Mutations in a minibinder against a Streptomyces NUDIX hydrolase

The starting design is a helical minibinder of 65 residues, set against a NUDIX hydrolase from Streptomyces. All structures and changes in binding here are computed, not measured.

Target sequence: MDHGYRTSSRPLDGPAFFTIEETRTTHPDLQKEHIHHVVRHPGGSAVVAVHDGHVLLVEQYRPAVDEVLLELPAGRTEPGETPKDTAARELLEETGYIAESLVPLLAFHNAPSFCDGVTRLFAASGLTRAPGADERGLPLRTRHVPIHDIPRLLAEGSLTDANAIIGLLHMINYRNGAPRD

Starting design: SSFDLGSLIAAVQDDPSKMAELQKLVLNIEDDEDFQEAVDYLMEEAGLTEEEAEEIVEEQLDFYR

Modelled complex:
Amino acid sequence: MDHGYRTSSRPLDGPAFFTIEETRTTHPDLQKEHIHHVVRHPGGSAVVAVHDGHVLLVEQYRPAVDEVLLELPAGRTEPGETPKDTAARELLEETGYIAESLVPLLAFHNAPSFCDGVTRLFAASGLTRAPGADERGLPLRTRHVPIHDIPRLLAEGSLTDANAIIGLLHMINYRNGAPRD
Amino acid sequence: SSFDLGSLIAAVQDDPSKMAELQKLVLNIEDDEDFQEAVDYLMEEAGLTEEEAEEIVEEQLDFYR
């Protein structure tokens, strides 16, 4: 569907993995051109990984907010990767597990007010420990959280990362459930 | 040449509205006609073969059931 907006863009200098653009937008119903600054971002994948009735989470320090957050395994798409490739790689790198199944669940806009990055959410199952995983010296602490504890963690505000909130809400509302009203 | 199946479905995964439609179709599967509707959606929107689309829908059903 044509929404009626027309855009043009020019790049601004930025760091290696994203660019910043000036975007100029017009619409037939608007009297003047609107100017925005937009971050062009490769997006990423995030994984709800279940092993023996537990969800794998990671403790990640986030400099932007100066906090250690409890998160899903996740990361940016690298050149040449599909979203599924990213999901598998980040799961392995952050938790040491390989999944037999990676199922696409959702995609969502991260921060569309200024960034075009999309997160692609996957469910992972059939997890096995990768050979030599412990030799990596994982930089993150992995947490194995019983699925039945997830509603409590959500309710008490222990999860503040968007990927974690969205992915775990999706899991507890839909996993192994019939459609409902 | 070989196609990367993951690259073919990316057209749907990179578009949250298309992923939401797929999720809606899958969550509402009750019979073979519903199943085929989800398969047809992936074939049309992601350019997958019927076999490829069936595999993805089956995996999603395994998660949701």

Binder helices 1, 2 and 4 gather around the target strand running from S101 to H109. On helix 1, D14 forms a salt bridge with target R120. On helix 2, P16 and M19 lie along the strand. On helix 4, F63 and Y64 reach target L105, H170 and Y174 and make backbone hydrogen bonds with target N176. Each variant mutates the best binder so far, called the template.

The first variant is G to Q at position 6, where the glycine on helix 1 grazes target T82. With glutamine in place, predicted binding is about the same, and the template stays. No reliable pose shows what the new side chain does.

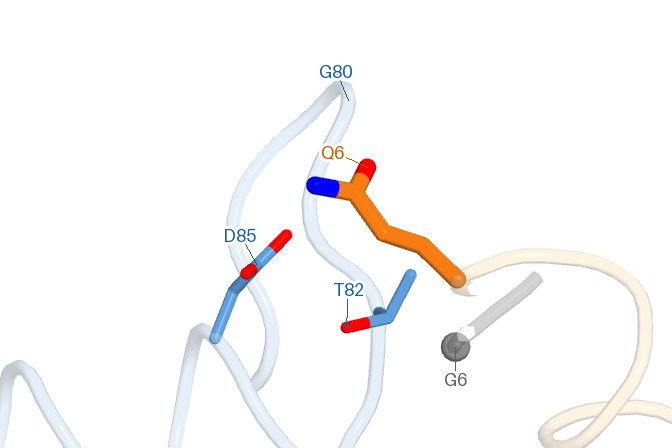
G to Q at position 6 near target G80, T82 and D85, with the old residue gray, the new one orange and the target blue. Only one of the repeated predictions is pictured each time, with dashes for its possible hydrogen bonds; the text counts only contacts that most of the models share.

Next is M to Y at position 19, where methionine lies against target P104, L105, L106 and A107. With tyrosine, the binder is predicted to hold the target less firmly, so methionine stays. The new placement is uncertain, but a rigid ring may fit the strand less well than a flexible chain.

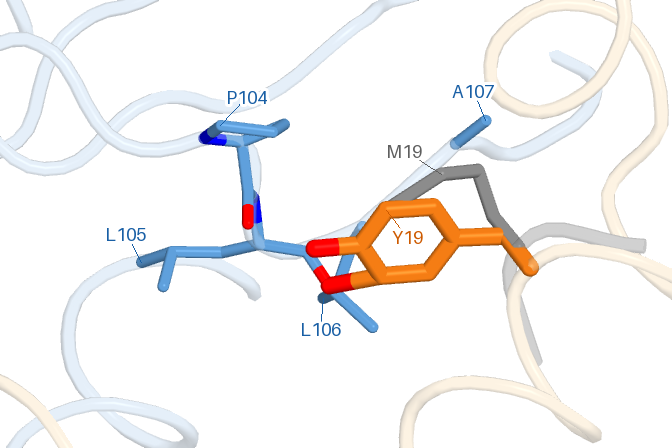
M to Y at position 19, with target P104 through A107.

One variant combines P to Y at position 16, Q to I at 60 and R to Y at 65. The proline touches target A107, F108, H109 and V118; the glutamine meets target V103 and hydrogen-bonds to the P104 backbone; the arginine skims target N176 and G177. The set seems to hurt predicted binding and is dropped. No dependable pose emerges, and no single mutation can be blamed.

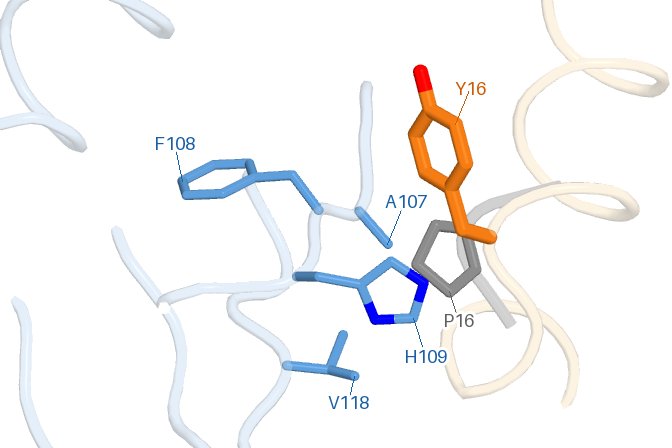
P to Y at position 16, overlaid on the template pose, with target A107, F108, H109 and V118.

G to D at position 6 again replaces the glycine beside target T82. Here the computed consequence is a large improvement, and the variant becomes the template. Binder D6 rests against target T82 and K84, forming a salt bridge with the lysine, while binder A10 gains contact with target P83. The charge pair and added packing likely outweigh repulsion from nearby target D85, which fits the lack of gain from uncharged glutamine.

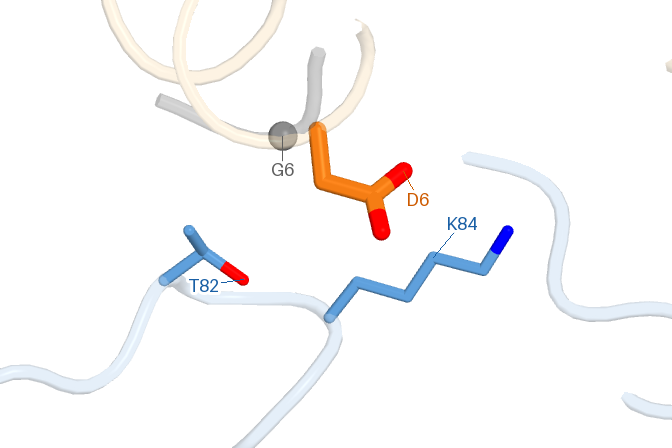
G to D at position 6, with target T82 and K84.

L to I at position 27 alters a helix 2 residue that leans on target Y174. With isoleucine in place, the binder is expected to bind about equally well, and the template keeps leucine. Isoleucine meets the same ring, suggesting that either hydrophobic shape serves.

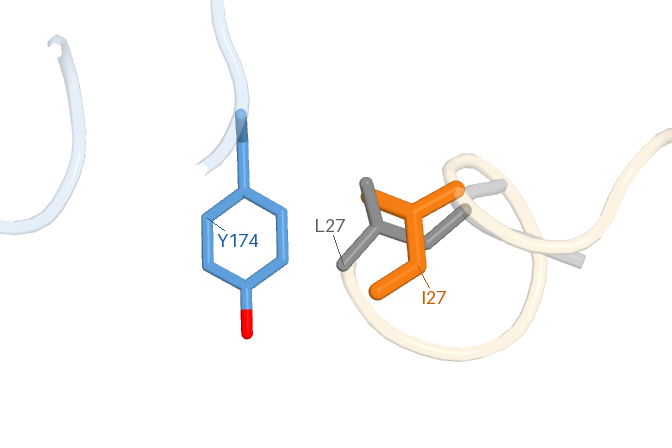
L to I at position 27, with target Y174.

The next variant carries L to G at position 27, Q to G at 60 and R to E at 65. The leucine contacts target Y174, the glutamine target V103 and P104, and the arginine, faintly, target N176 and G177. With these mutations, the modelled hold is far weaker, and none is kept. The pose is unresolved. The glycines may cost both packing and helix stability, though their effect cannot be separated from the charge reversal.

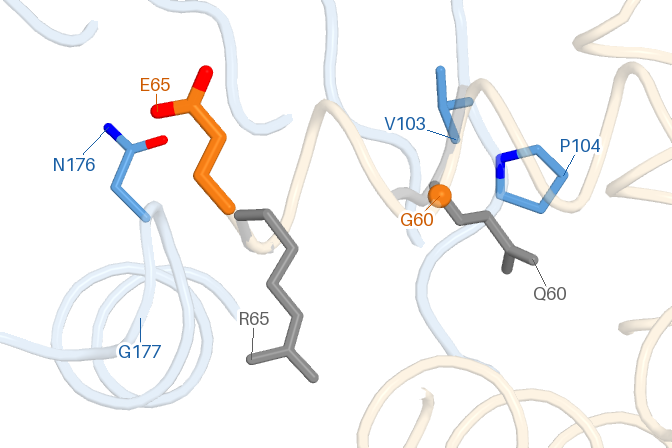
R to E at position 65 and Q to G at 60, overlaid on the template pose, with target V103, P104, N176 and G177.

On helix 1, D to G at position 6 comes with S to N at 7 and I to V at 9. The aspartate pairs with target K84, while the serine and isoleucine only brush target T82 and P104, respectively. The combination appears to hurt computed binding badly, and the template stands. Binder G6 and N7 merely graze target T82, and V9 has no lasting contact, although binder F63 picks up target H170. The lost salt bridge and packing at position 6 are the likeliest cause, given what aspartate achieves alone.

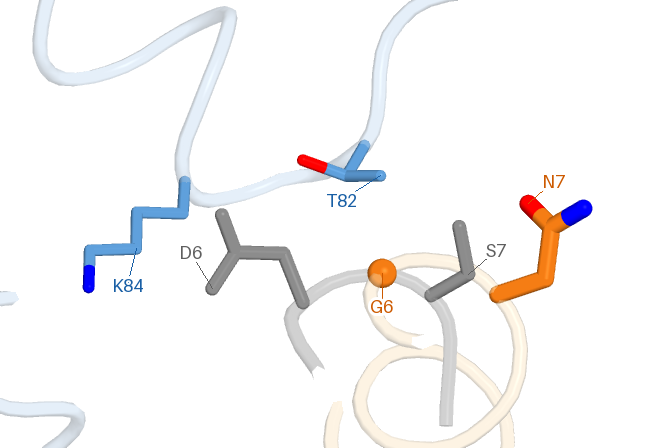
D to G at position 6 and S to N at 7, with target T82 and K84.

D to N at position 6 and P to Q at 16 replace the partner of target K84 and the proline beside target F108. The predicted result is much worse binding, and both are discarded. There is no trustworthy pose to inspect. Asparagine cannot form a salt bridge and glutamine lacks proline's compact ring, so either could contribute.

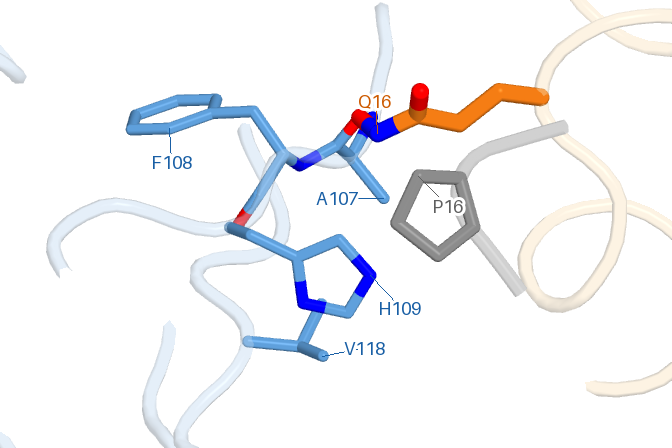
P to Q at position 16, with target A107, F108, H109 and V118.

M to Y at position 19 returns, now on the template carrying D6, replacing the methionine along target P104 to A107. With tyrosine in place, the binder is predicted to bind far worse, and methionine remains. The pose is again uncertain, but losses on both templates suggest that this site accommodates the bulky ring poorly.

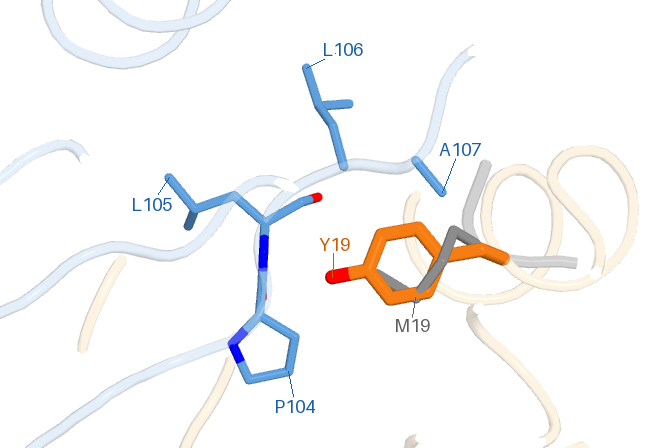
M to Y at position 19, with target P104, L105, L106 and A107.

Q to W at position 13 is paired with F to I at 63. The glutamine touches target P83, P104 and F122, and the phenylalanine sits among target L105, A123, M171 and R175. With this pair, the computed hold is much less firm, and the template is unchanged. No clear pose results. Tryptophan may crowd its site, or isoleucine may underfill the space the ring occupied.

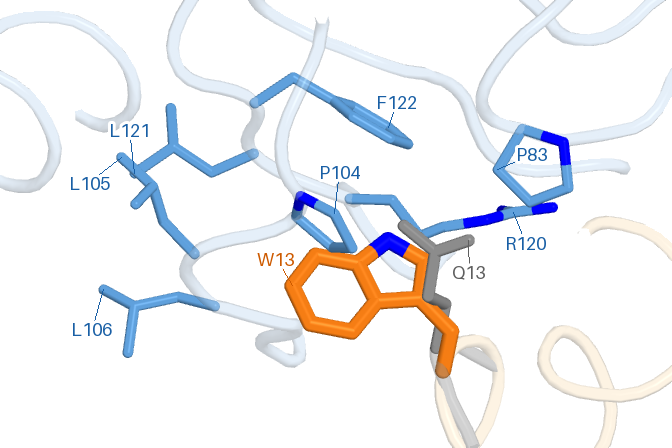
Q to W at position 13, with target residues including P83, P104, R120 and F122.

Another variant joins M to Y at position 19, Q to R at 23 and F to A at 63. The methionine and phenylalanine both touch target L105, and the glutamine meets target H170. These seem to hurt predicted binding severely and are set aside. Their contacts cannot be assigned. Since tyrosine is already unfavorable alone, the result says little about the other two.

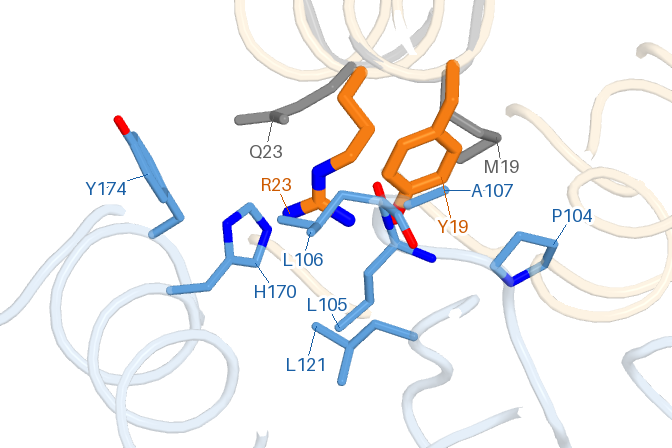
M to Y at position 19 and Q to R at 23, overlaid on the template pose, with target P104 through A107, H170 and Y174.

P to E at position 16 and R to N at 65 change the proline against target A107 to H109 and the terminal arginine near target N176. In the prediction, binding worsens greatly, and neither is retained. The pose is undetermined. Every replacement of this proline accompanies a loss, hinting that its small nonpolar ring suits the patch, though none is tested alone.

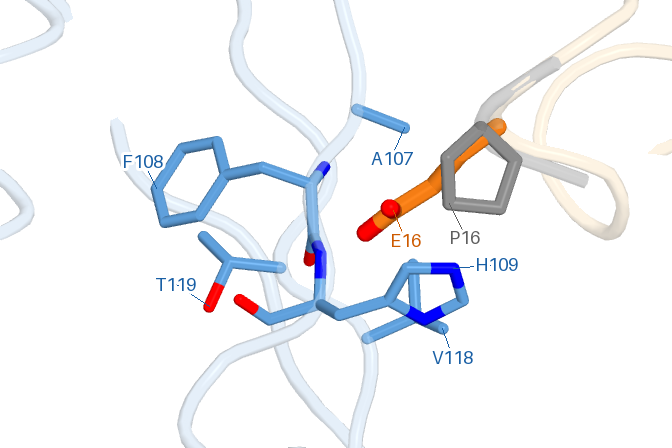
P to E at position 16, overlaid on the template pose, with target A107, F108, H109 and V118.

F to K at position 3 comes with Q to T at 23. The phenylalanine, in a loop, has no persistent target contact, and the glutamine rests on target H170. With both in place, the binder is expected to bind better, and this becomes the template. Binder K3 forms a salt bridge with target D85, and binder T23 hydrogen-bonds to the backbone of target L105. Binder Y64 gains target L105, binder F63 gains a backbone hydrogen bond to target R175 but loses M171, and binder Q13 loses target P83. Either mutation's new polar contact could explain the gain.

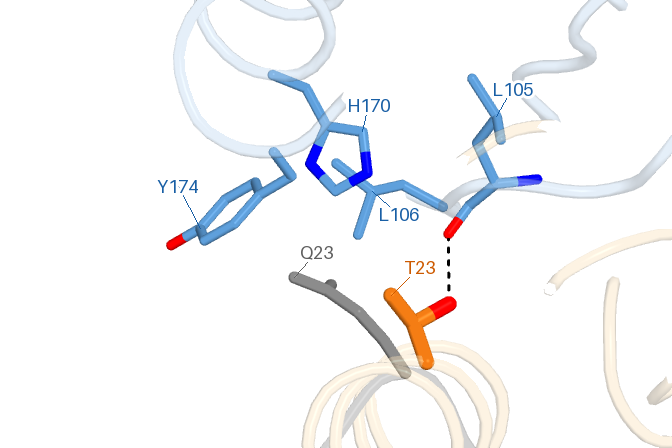
Q to T at position 23, with target L105, L106, H170 and Y174.

Next come L to I at position 27, I to L at 56 and Q to M at 60. The leucine touches target Y174, the isoleucine has no stable target partner, and the glutamine contacts target V103 and the P104 backbone. With these, the modelled hold is firmer, and all enter the template. Binder I27 keeps target Y174 and adds a backbone hydrogen bond to R180. Binder M60 lies against target P104, which binder L56 just reaches. Binder E59 gains a hydrogen bond to target S101, binder F63 regains target M171, and binder M19 loses target L105. Nonpolar packing against the proline may compensate for glutamine's lost hydrogen bond. Isoleucine alone was neutral on an earlier template, but the contributions here are not separated.

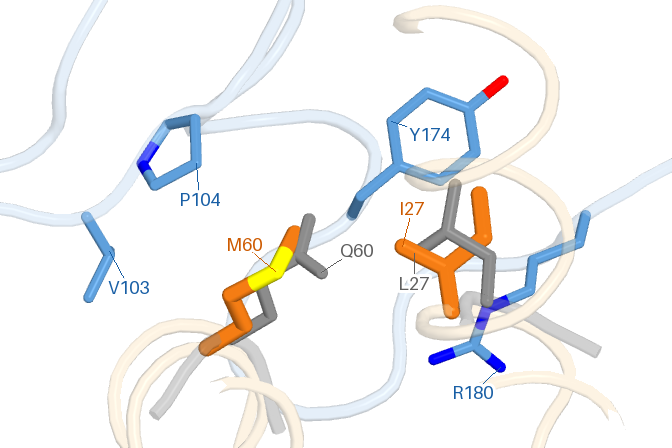
Q to M at position 60 and L to I at 27, with target V103, P104, Y174 and R180.

S to I at position 7 replaces a serine in glancing contact with target T82. The mutation looks neutral for predicted binding, so serine stays. Isoleucine makes equally little contact, probably because this position lies at the edge of the interface.

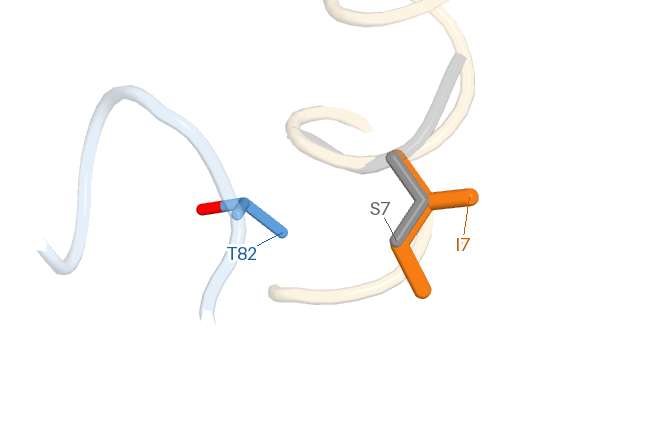
S to I at position 7, with target T82.

The best design carries K3, D6, T23, I27, L56 and M60. It is predicted to bind far better than the start, and its interface is modelled with confidence.

Final design: SSKDLDSLIAAVQDDPSKMAELTKLVINIEDDEDFQEAVDYLMEEAGLTEEEAEELVEEMLDFYR

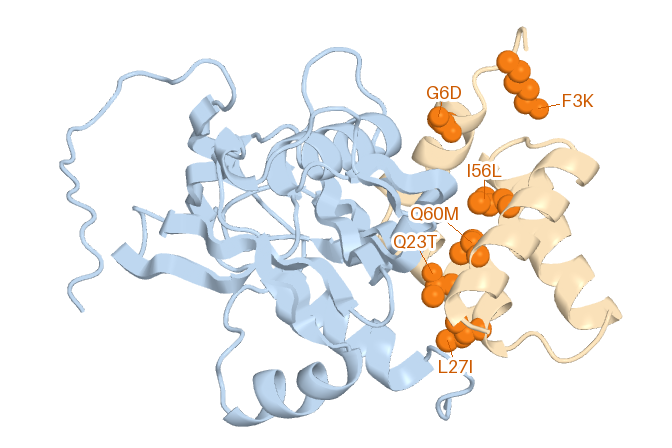
The final complex, with the target pale blue, the binder pale orange and side chains that differ from the start as orange spheres.

The predictions most clearly favor an acidic residue at binder position 6, facing target K84. Along the target strand, they favor designs with compact P16, flexible nonpolar M19 and M60, and small polar T23 bonded to the backbone. The best design also sets aromatic F63 and Y64 between target L105 and the helix bearing H170, a branched hydrophobic residue at position 27 against target Y174, Q13 against target F122 and D14 opposite target R120. Lysine at position 3 may help, though its salt bridge is not among the final design's main contacts.

The predictions disfavor tyrosine at position 19 and loss of the charge at 6. On the weaker evidence of combined mutations, they also argue against replacing binder P16 or F63, placing tryptophan at 13, or putting glycine at 27 and 60.